# Designing a minibinder against Q9ZU90

The target, the protein with UniProt accession Q9ZU90: MKTELEEEEEEEWRSVHEVLLIVLPYLHSLFELLSMIRVSRSLRDAIRDETALWTKLVIEPPLSSRLTDDILSEFSSKSAGKLKTLILRQCLMVTNKGLRRVVDANPLITKIIVPGCSGLTPEGIMECVESLSKNNHKLETLHINGVNGFTKQHLSALYTYLSSEGTIDLEVCPKCDEVRMIPSCSRESCNQKQRKCRGCWLCIPRCAECAVCLVGSDTESQEAACGNDDVLCLECWLVLPKCRFCNKPYCTNHSSRRHEIAITDAASRPSFECEACYYRAGTNPYEVDYQI

The starting design, a 100-residue minibinder: TDQERINDYMQEANELQDEGNYELAVLMFFLAMFISREHNDKTMVAQIYNRLATLFSQMGNHELAIWWYRFALDVATELGDQETIQDVRDELERIKSQHE

Backbone model:
């Protein structure tokens, strides 16, 4: 006869699968899936059988830096042709050929989100979108910011392949007439009904971290360590970590440029050195002796 | 509260890891991680990344361990958390020296 304790032990024995079902809706990226697959054969088999996981493929840093066309094909094949959403963030080694393979194998794709994939070209994107349209299929989302060389003609042609409510993250900038990404601005005064800050990054000064516009006589801008005259709003500047020497922060996208300072003094706080301060010290032997 | 849930998941995950039940340990760390991300608790996120890295190192998957340590280091550096930075650097050095 089972006791209450024995029933509780049986529930704990089953808890791996039950906890996995709770975790599944929150899985964001391929890296998280790969980590769980490598824990045990039981988790790998359970994840393999979850059809919903394989309709969406998300690859982002740090894994994106290692993603080749062949590796992309390997992971996309797990969807067995049922992939609907493809998200590749900053996958610099993916080429037009690699993207085309995935699209040809997955005719149900409705979302292609490839920001910062500089190995892709407008022509490669056009070929992929045209391939999808041959199956009487309408693309719903196309995010291609970071692919250089889009023209108005490209943009017009792309919209003929999208659904009626489909979106592309590029548009014609009202300030310079070039095809650009136009960031949204979270300032209340710039919301929907005010269009004074509507323009691309080259036309409208913006916070490098949050993209709020920095136009107007009472806006405050702060210098970033990122270079190229990048600036920050005060709110972002206050919360971002600062260079120990010049007190300038990197935005999140440029945080990899930090040179961490090895600290042997227990009273010293950990900090980083920005590239400008690092190289200035290296060219002036009387200021600081940085050792490798 | 959600903070109490995070703490409970972390404690259970650590105990499961010590017992070698890596399946449940990873899942508990992931539950704590998702709640911590939702609350923007970067201190806890860095700790969880470090624990995941240690778990994969214990399992012999040093490639994944290095990647989770790099995640932990990035967040800890953003926070200025010297103790976590030094712990992660020590672990990365240990892994590299054992596998050269």
């Amino acid at each position: 006869m089972k006791t209450e304790l024995e029933e509780e032990e049986e529930e704990e024995w089953r808890s791996v699968h039950e906890v996995l079902l709770i975790v599944l809706p929150y899985l964001h990226s391929l890296f998280e899936l790969l980590s769980m697959i490598r824990v045990s054969r039981s988790l790998r088999d359970a994840i393999r059988d979850e059809t919903a996981l394989w309709t969406k493929l998300v690859i982002e840093p740090p894994l994106s830096s290692r993603l080749t066309d062949d590796i992309l094909s390997e992971f996309s094949s797990k969807s067995a042709g049922k992939l609907k959403t493809l998200i590749l963030r900053q996958c610099l080694m993916v080429t037009n050929k690699g993207l085309r393979r995935v699209v040809d194998a997955n005719p149900l794709i409705t979302k292609i989100i490839v920001p910062g994939c500089s190995g892709l070209t407008p022509e490669g994107i056009m070929e992929c979108v045209e391939s999808l349209s041959k199956n009487n299929h309408k693309l719903e989302t196309l995010h291609i910011n970071g692919v250089n060389g889009f023209t108005k003609q490209h943009l017009s042609a792309l919209y003929t392949y999208l659904s009626s409510e489909g979106t592309i993250d590029l548009e014609v900038c009202p300030k310079c007439d070039e095809v650009r990404m136009i960031p949204s601005c979270s300032r209340e005064s710039c919301n929907q009904k005010q269009r004074k800050c509507r323009g691309c990054w080259l036309c409208i000064p913006r916070c490098a971290e949050c993209a709020v516009c920095l136009v107007g006589s009472d806006t405050e801008s702060q210098e970033a360590a990122c270079g190229n005259d990048d600036v920050l709003c005060l709110e972002c500047w206050l919360v971002l970590p600062k260079c120990r020497f010049c007190n300038k922060p990197y935005c999140t996208n440029h945080s990899s440029r930090r040179h961490e300072i090895a600290i042997t003094d227990a009273a010293s706080r950990p900090s980083f050195e920005c590239e400008a301060c690092y190289y200035r010290a290296g060219t002036n032997p009387y200021e600081v002796d940085y050792q490798i | 509260t959600d903070q109490e849930r995070i703490n409970d998941y972390m404690q259970e995950a650590n105990e499961l890891q010590d017992e070698g039940n890596y399946e449940l340990a990873v899942l508990m760390f992931f539950l704590a991680m998702f709640i911590s991300r939702e609350h923007n608790d970067k201190t806890m996120v860095a700790q969880i990344y470090n624990r995941l890295a240690t778990l994969f190192s214990q399992m012999g998957n040093h490639e994944l361990a290095i990647w989770w340590y790099r995640f932990a280091l990035d967040v800890a550096t953003e926070l200025g958390d010297q103790e976590t930075i030094q712990d992660v650097r020590d672990e990365l050095e240990r892994i590299k020296s054992q596998h050269e």

## The site

The binder sits on a mostly helical surface. Its helix 2 lays Leu24, Leu27, Phe30, Leu31 and Phe34 along a hydrophobic strip that includes target Val16, Val19, Val23, Leu27 and Met36. Binder Phe56, in helix 3, covers target Ser35 and Val39, while helix 4 gathers Leu64, Trp67, Trp68 and Phe71 around target Phe31. Salt bridges join binder Arg37, Glu63 and Arg89 to target Glu32, Arg66 and Glu260, respectively.

All structures and binding outcomes here are computed predictions, and none has been measured in an experiment.

## Binder helix 4 around target Phe31

Trial 1 changes binder Met33 to Ile in helix 2 and Leu64 to Phe in helix 4. Met33 only grazes target Glu32, while Leu64 rests against target Phe31 and Arg38. Predicted binding is essentially unchanged, and the starting design remains the running best.

The larger Phe64 also reaches target Leu34 and Ser35, but Ile33 makes no lasting contact, and binder Arg89 loses its salt bridge to target Glu260. These effects may offset one another.

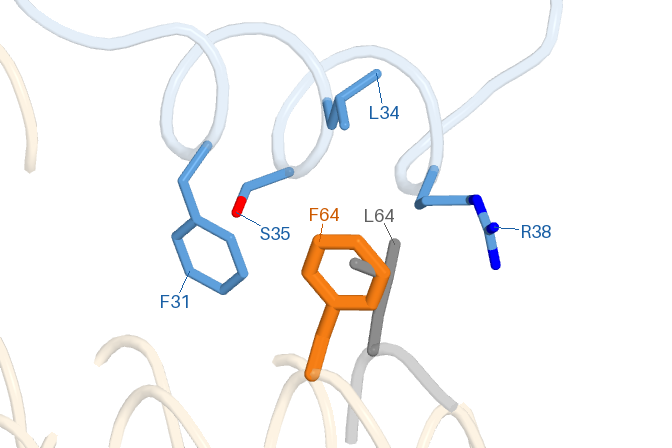
Binder Leu64 to Phe beside target Phe31, Leu34, Ser35 and Arg38, with the old side chain gray, the new one orange and target residues blue. Each close-up shows one of several predicted models, with close polar atoms joined by dashes; the discussion ignores those that don't recur across predictions.

Trial 2 changes binder Met59 to Leu in helix 3, and Trp67 to Tyr and Arg70 to Gln in helix 4. Met59 touches target Val39, Trp67 lies against target Phe31, Pro62 and Arg66, and Arg70 has no steady partner on the target. Predicted affinity rises, and this design becomes the running best.

Leu59 and Tyr67 keep the old packing partners, and Tyr67 adds a hydrogen bond to target Arg66. Gln70 stays out of the interface. The new bond or the less flexible leucine could help, but their effects cannot be separated.

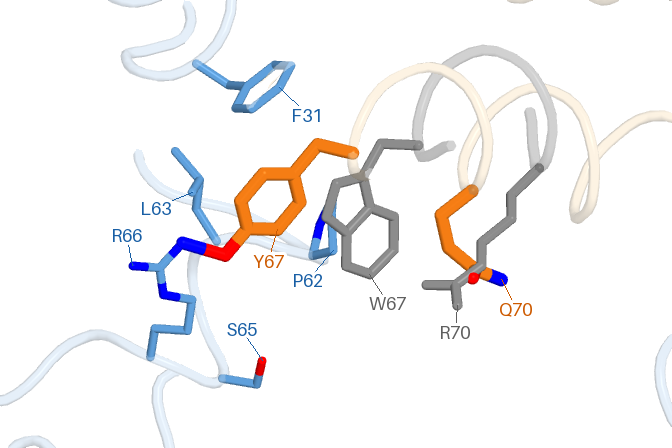
Binder Trp67 to Tyr and Arg70 to Gln, with target Phe31, Pro62, Leu63, Ser65 and Arg66.

## The patch at target Ser35 and Val39

Trial 3 changes binder Phe56 to Met and Phe71 to Met. The first ring covers target Ser35 and Val39, and the second meets target Phe31 and Pro62. Predicted binding is far weaker, so neither change is kept.

Met56 holds on to target Ser35 but no longer reaches Val39, and Met71 loses steady contact altogether. Methionine is hydrophobic, but its thin, flexible chain probably fills these spaces less well. Either position, or both, could account for the loss.

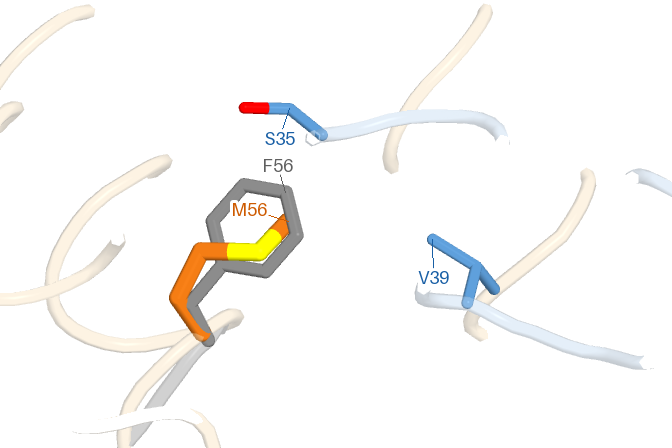
Binder Phe56 to Met beside target Ser35 and Val39, with the old binder laid onto the new pose.

Trial 4 changes binder Tyr22 to Met and Phe34 to Leu in helix 2, Phe56 to Arg in helix 3, and Gln82 to Tyr in helix 5. On the target, Tyr22 brushes Val39, Phe34 meets Tyr26 and Leu27, Phe56 covers Ser35 and Val39, and Gln82 touches Glu260. The result is a large predicted loss, and the running best stands.

The binder can no longer be placed reliably, so no new contacts can be read. Arg56 is a plausible cause, since it puts a charge where a ring covered a valine, but the other changes may contribute.

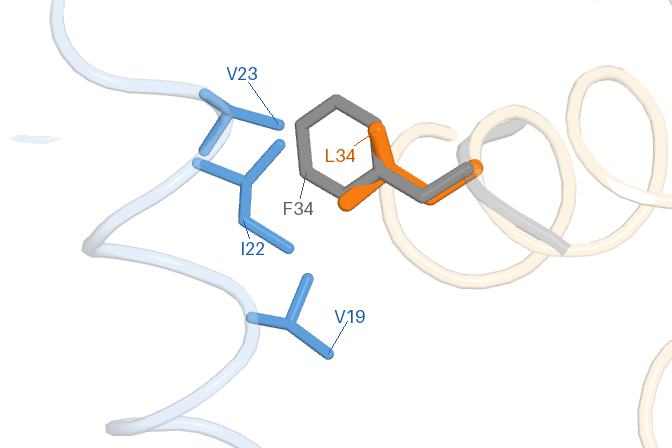
Binder Phe34 to Leu with target Val19, Ile22 and Val23, the old binder superimposed on the new pose.

## Target Arg38, Pro62 and Arg66

Trial 5 changes binder Met33 to Leu, Asn61 to Glu, Leu64 to Phe and Lys96 to Glu. Met33 lightly touches target Glu32, and Asn61, in the loop before helix 4, just reaches target Arg38. Leu64 contacts target Phe31 and Arg38, while Lys96 in helix 5 has no stable target contact. The combination is predicted to boost binding and is carried forward.

Glu61 lies against target Arg38 and forms a salt bridge with it, and Phe64 again adds target Leu34 and Ser35. Leu33 and Glu96 make no steady contact. Because Phe64 brings no net gain in trial 1, the new charge pair is an attractive explanation, perhaps working together with the ring.

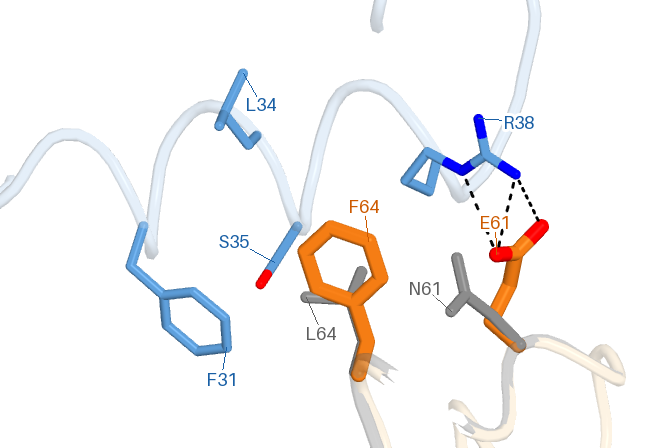
Binder Leu64 to Phe and Asn61 to Glu near target Phe31, Leu34, Ser35 and Arg38, with the old binder laid onto the new pose.

Trial 6 changes binder Leu59 to Tyr and Tyr67 to Phe. Leu59 sits on target Val39, while Tyr67 touches target Phe31 and Pro62 and hydrogen-bonds to Arg66. Predicted affinity falls, and both changes are dropped.

Tyr59 still meets target Val39. Phe67 contacts the same target residues as before but lacks the hydroxyl for the hydrogen bond, and binder Glu61 stops packing against target Arg38. The cost may come from the missing polar group or from a bulkier residue 59 disturbing the nearby loop.

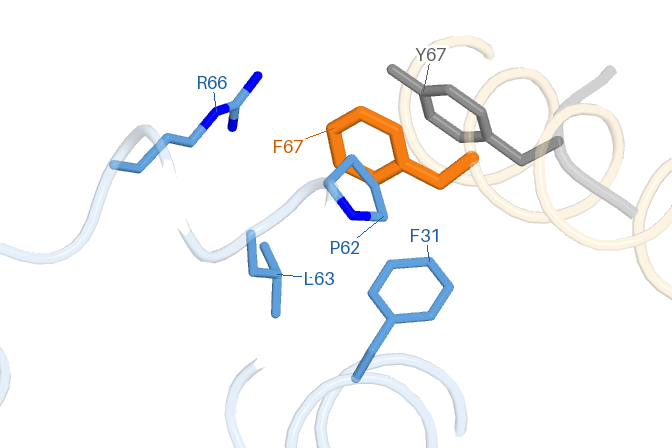
Binder Tyr67 to Phe, with target Phe31, Pro62, Leu63 and Arg66.

Trial 7 changes only binder Phe71 to Leu, where the ring touches target Phe31 and Pro62. Predicted binding stays about level, so the running best keeps Phe71.

Leu71 preserves both contacts, unlike the earlier methionine. This suggests that a branched hydrophobic side chain can stand in for the ring.

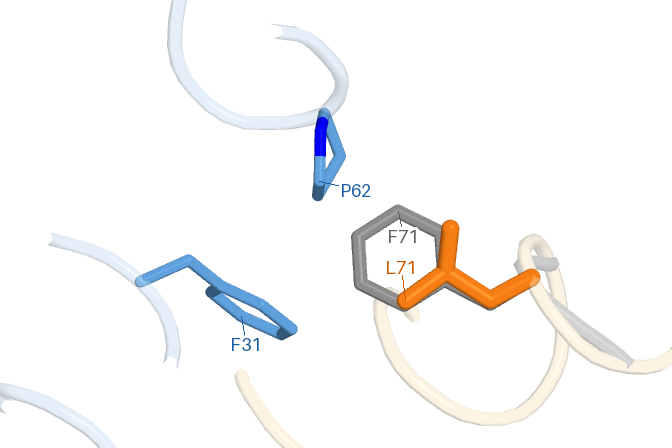
Binder Phe71 to Leu beside target Phe31 and Pro62, the old binder superimposed on the new pose.

Trial 8 repeats Phe71 to Leu, at the same contact with target Phe31 and Pro62, and adds binder Arg5 to Glu in helix 1, where the arginine has no lasting target contact. Predicted affinity hardly moves, and neither change is adopted.

Leu71 again keeps its partners, and Glu5 finds none. The charge reversal probably matters little because it lies outside the interface.

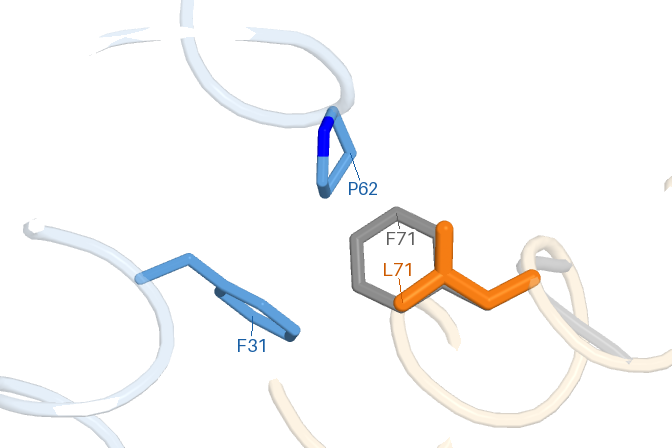
Binder Phe71 to Leu with target Phe31 and Pro62, the old binder laid onto this trial's pose.

Trial 9 changes binder Tyr67 to Trp, restoring the starting residue. The tyrosine rests on target Phe31 and Pro62 and hydrogen-bonds to Arg66. Predicted binding is about the same, and Tyr67 stays in the running best.

Trp67 gives up that bond but spreads across target Phe31, Pro62, Leu63 and Arg66. Broader packing appears to compensate, which also cautions against crediting the gain in trial 2 to tyrosine alone.

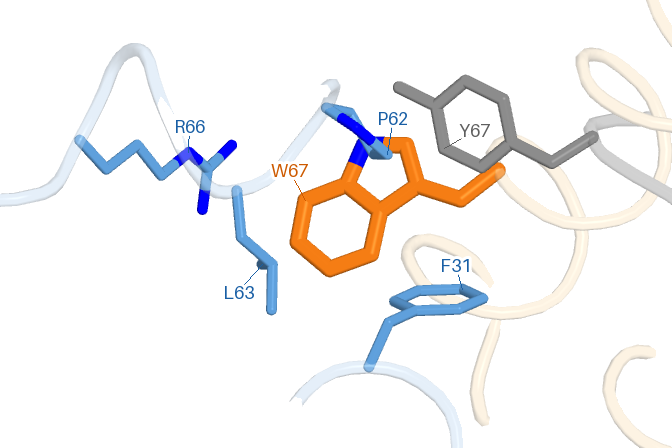
Binder Tyr67 to Trp, with target Phe31, Pro62, Leu63 and Arg66.

## Binder helices 2, 4 and 5

Trial 10 combines binder Tyr67 to Trp with Ile66 to Glu in helix 4 and Ile85 to Phe in helix 5. Tyr67 contacts target Phe31, Pro62 and Arg66, and neither isoleucine steadily touches the target. Predicted binding is slightly improved, making this the running best.

Trp67 packs as in trial 9, and Glu66 has no target partner. Phe85 reaches Glu260 and Pro270 in a target loop, while binder Gln82 gains contact with target Ser268 and Arg269. Since Trp67 alone is neutral, this loop packing may explain the small gain, though an indirect effect of Glu66 is possible.

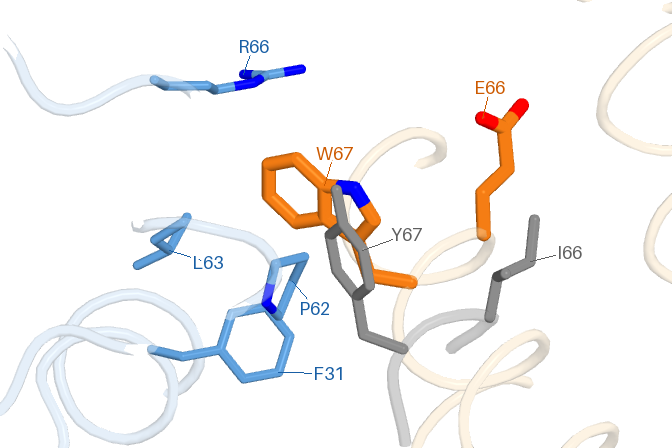
Binder Tyr67 to Trp and Ile66 to Glu, with target Phe31, Pro62, Leu63 and Arg66.

Trial 11 changes binder Phe30 to Val in helix 2, and Trp68 to Leu and Ala76 to Trp in helix 4. Phe30 lies against target Glu32 and Met36. Trp68 covers target Phe31 and Ser35 and hydrogen-bonds to the serine, while Ala76 skims target Pro270. Predicted affinity falls sharply, and the changes are discarded.

The modelled placement is too uncertain to give new contacts. Shrinking two central aromatic residues probably removes packing and a hydrogen bond, and a tryptophan at position 76 may crowd the target loop. The share of each is unknown.

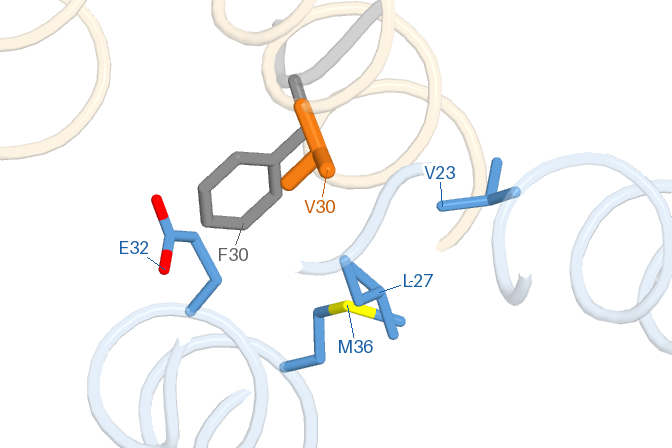
Binder Phe30 to Val, with target Val23, Leu27, Glu32 and Met36.

Trial 12 returns three binder positions to their starting residues: Phe64 to Leu, Glu66 to Ile and Phe85 to Ile. Phe64 spans target Phe31, Leu34, Ser35 and Arg38, Glu66 has no steady contact, and Phe85 meets target Glu260 and Pro270. Predicted binding is reduced, so the running best is retained.

Leu64 no longer reaches target Leu34 or Ser35, Ile85 loses target Pro270, and Ile66 stays off the target. Binder Glu63 also loses its salt bridge to target Arg66. The rings seem to supply useful reach, although neither is tested alone.

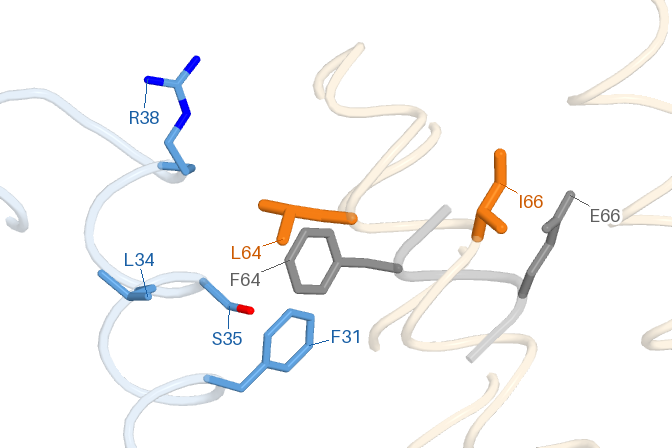
Binder Phe64 to Leu and Glu66 to Ile, with target Phe31, Leu34, Ser35 and Arg38.

Trial 13 changes binder Arg5 to Glu in helix 1 and Ile35 to Arg in helix 2. Neither old residue has a persistent target contact. There is no clear predicted gain or loss, and the changes are not kept.

The new side chains also stay clear of the target, which likely explains the result. Binder Arg89 regains its salt bridge to target Glu260 without evident benefit.

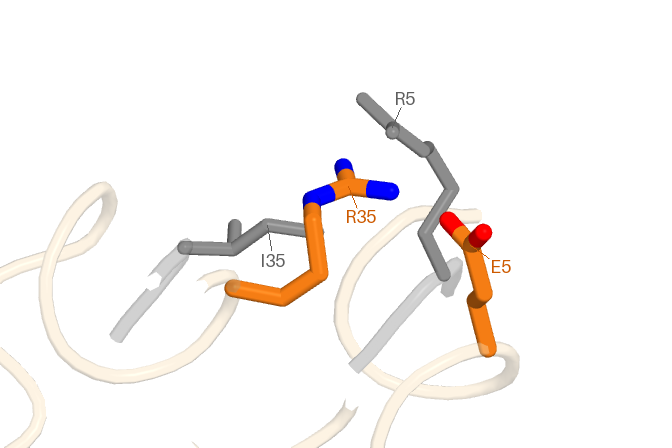
Binder Ile35 to Arg and Arg5 to Glu, with no target residue close enough to draw.

Trial 14 changes binder Phe34 to Ala, removing a helix 2 ring that touches target Tyr26 and Leu27. Predicted binding is roughly unchanged, and the running best keeps Phe34.

Ala34 touches only target Tyr26, while binder Tyr9, Glu12 and Met28 pick up contacts with target Trp13. The ring may contribute little, or these new contacts may make up for it.

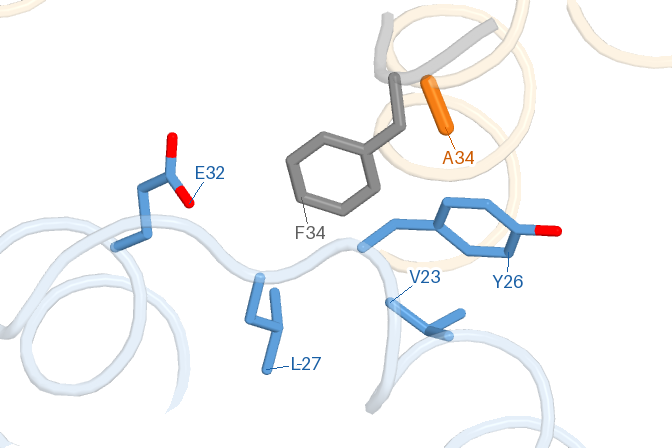
Binder Phe34 to Ala, with target Val23, Tyr26, Leu27 and Glu32.

## The whole interface

The overall best is the design from trial 10. Its predicted binding is far stronger than that of the starting design, and its interface is modelled with confidence. It carries Met33 to Leu, Met59 to Leu, Asn61 to Glu, Leu64 to Phe, Ile66 to Glu, Arg70 to Gln, Ile85 to Phe and Lys96 to Glu, with position 67 back at Trp.

Its sequence: TDQERINDYMQEANELQDEGNYELAVLMFFLALFISREHNDKTMVAQIYNRLATLFSQLGEHEFAEWWYQFALDVATELGDQETFQDVRDELERIESQHE

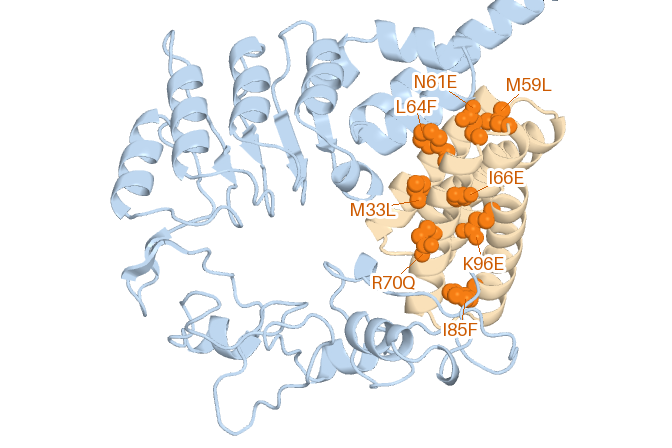
The final complex, with the target pale blue, the binder pale orange and side chains that differ from the start as orange spheres.

The predictions favor a broad hydrophobic face bordered by complementary charges. Binder Leu24, Leu27 and Leu31 follow the target strip from Val16 to Val23, binder Phe30 covers target Met36, and binder Phe56 and Leu59 cover target Val39. Around target Phe31, the favored binder residues are Phe at 64, Trp or Tyr at 67, Trp at 68, and Phe or Leu at 71. At the edges, binder Arg37, Glu61 and Glu63 pair with target Glu32, Arg38 and Arg66, and a ring at binder position 85 may add a little by reaching target Pro270.

The predictions tolerate alanine at binder position 34 and charge changes at 5 and 35. They argue against pairing Tyr59 with Phe67, and most strongly against combinations that replace binder Phe56 with a flexible or charged side chain or shrink Phe30 and Trp68, although each of those losses involves other changes too.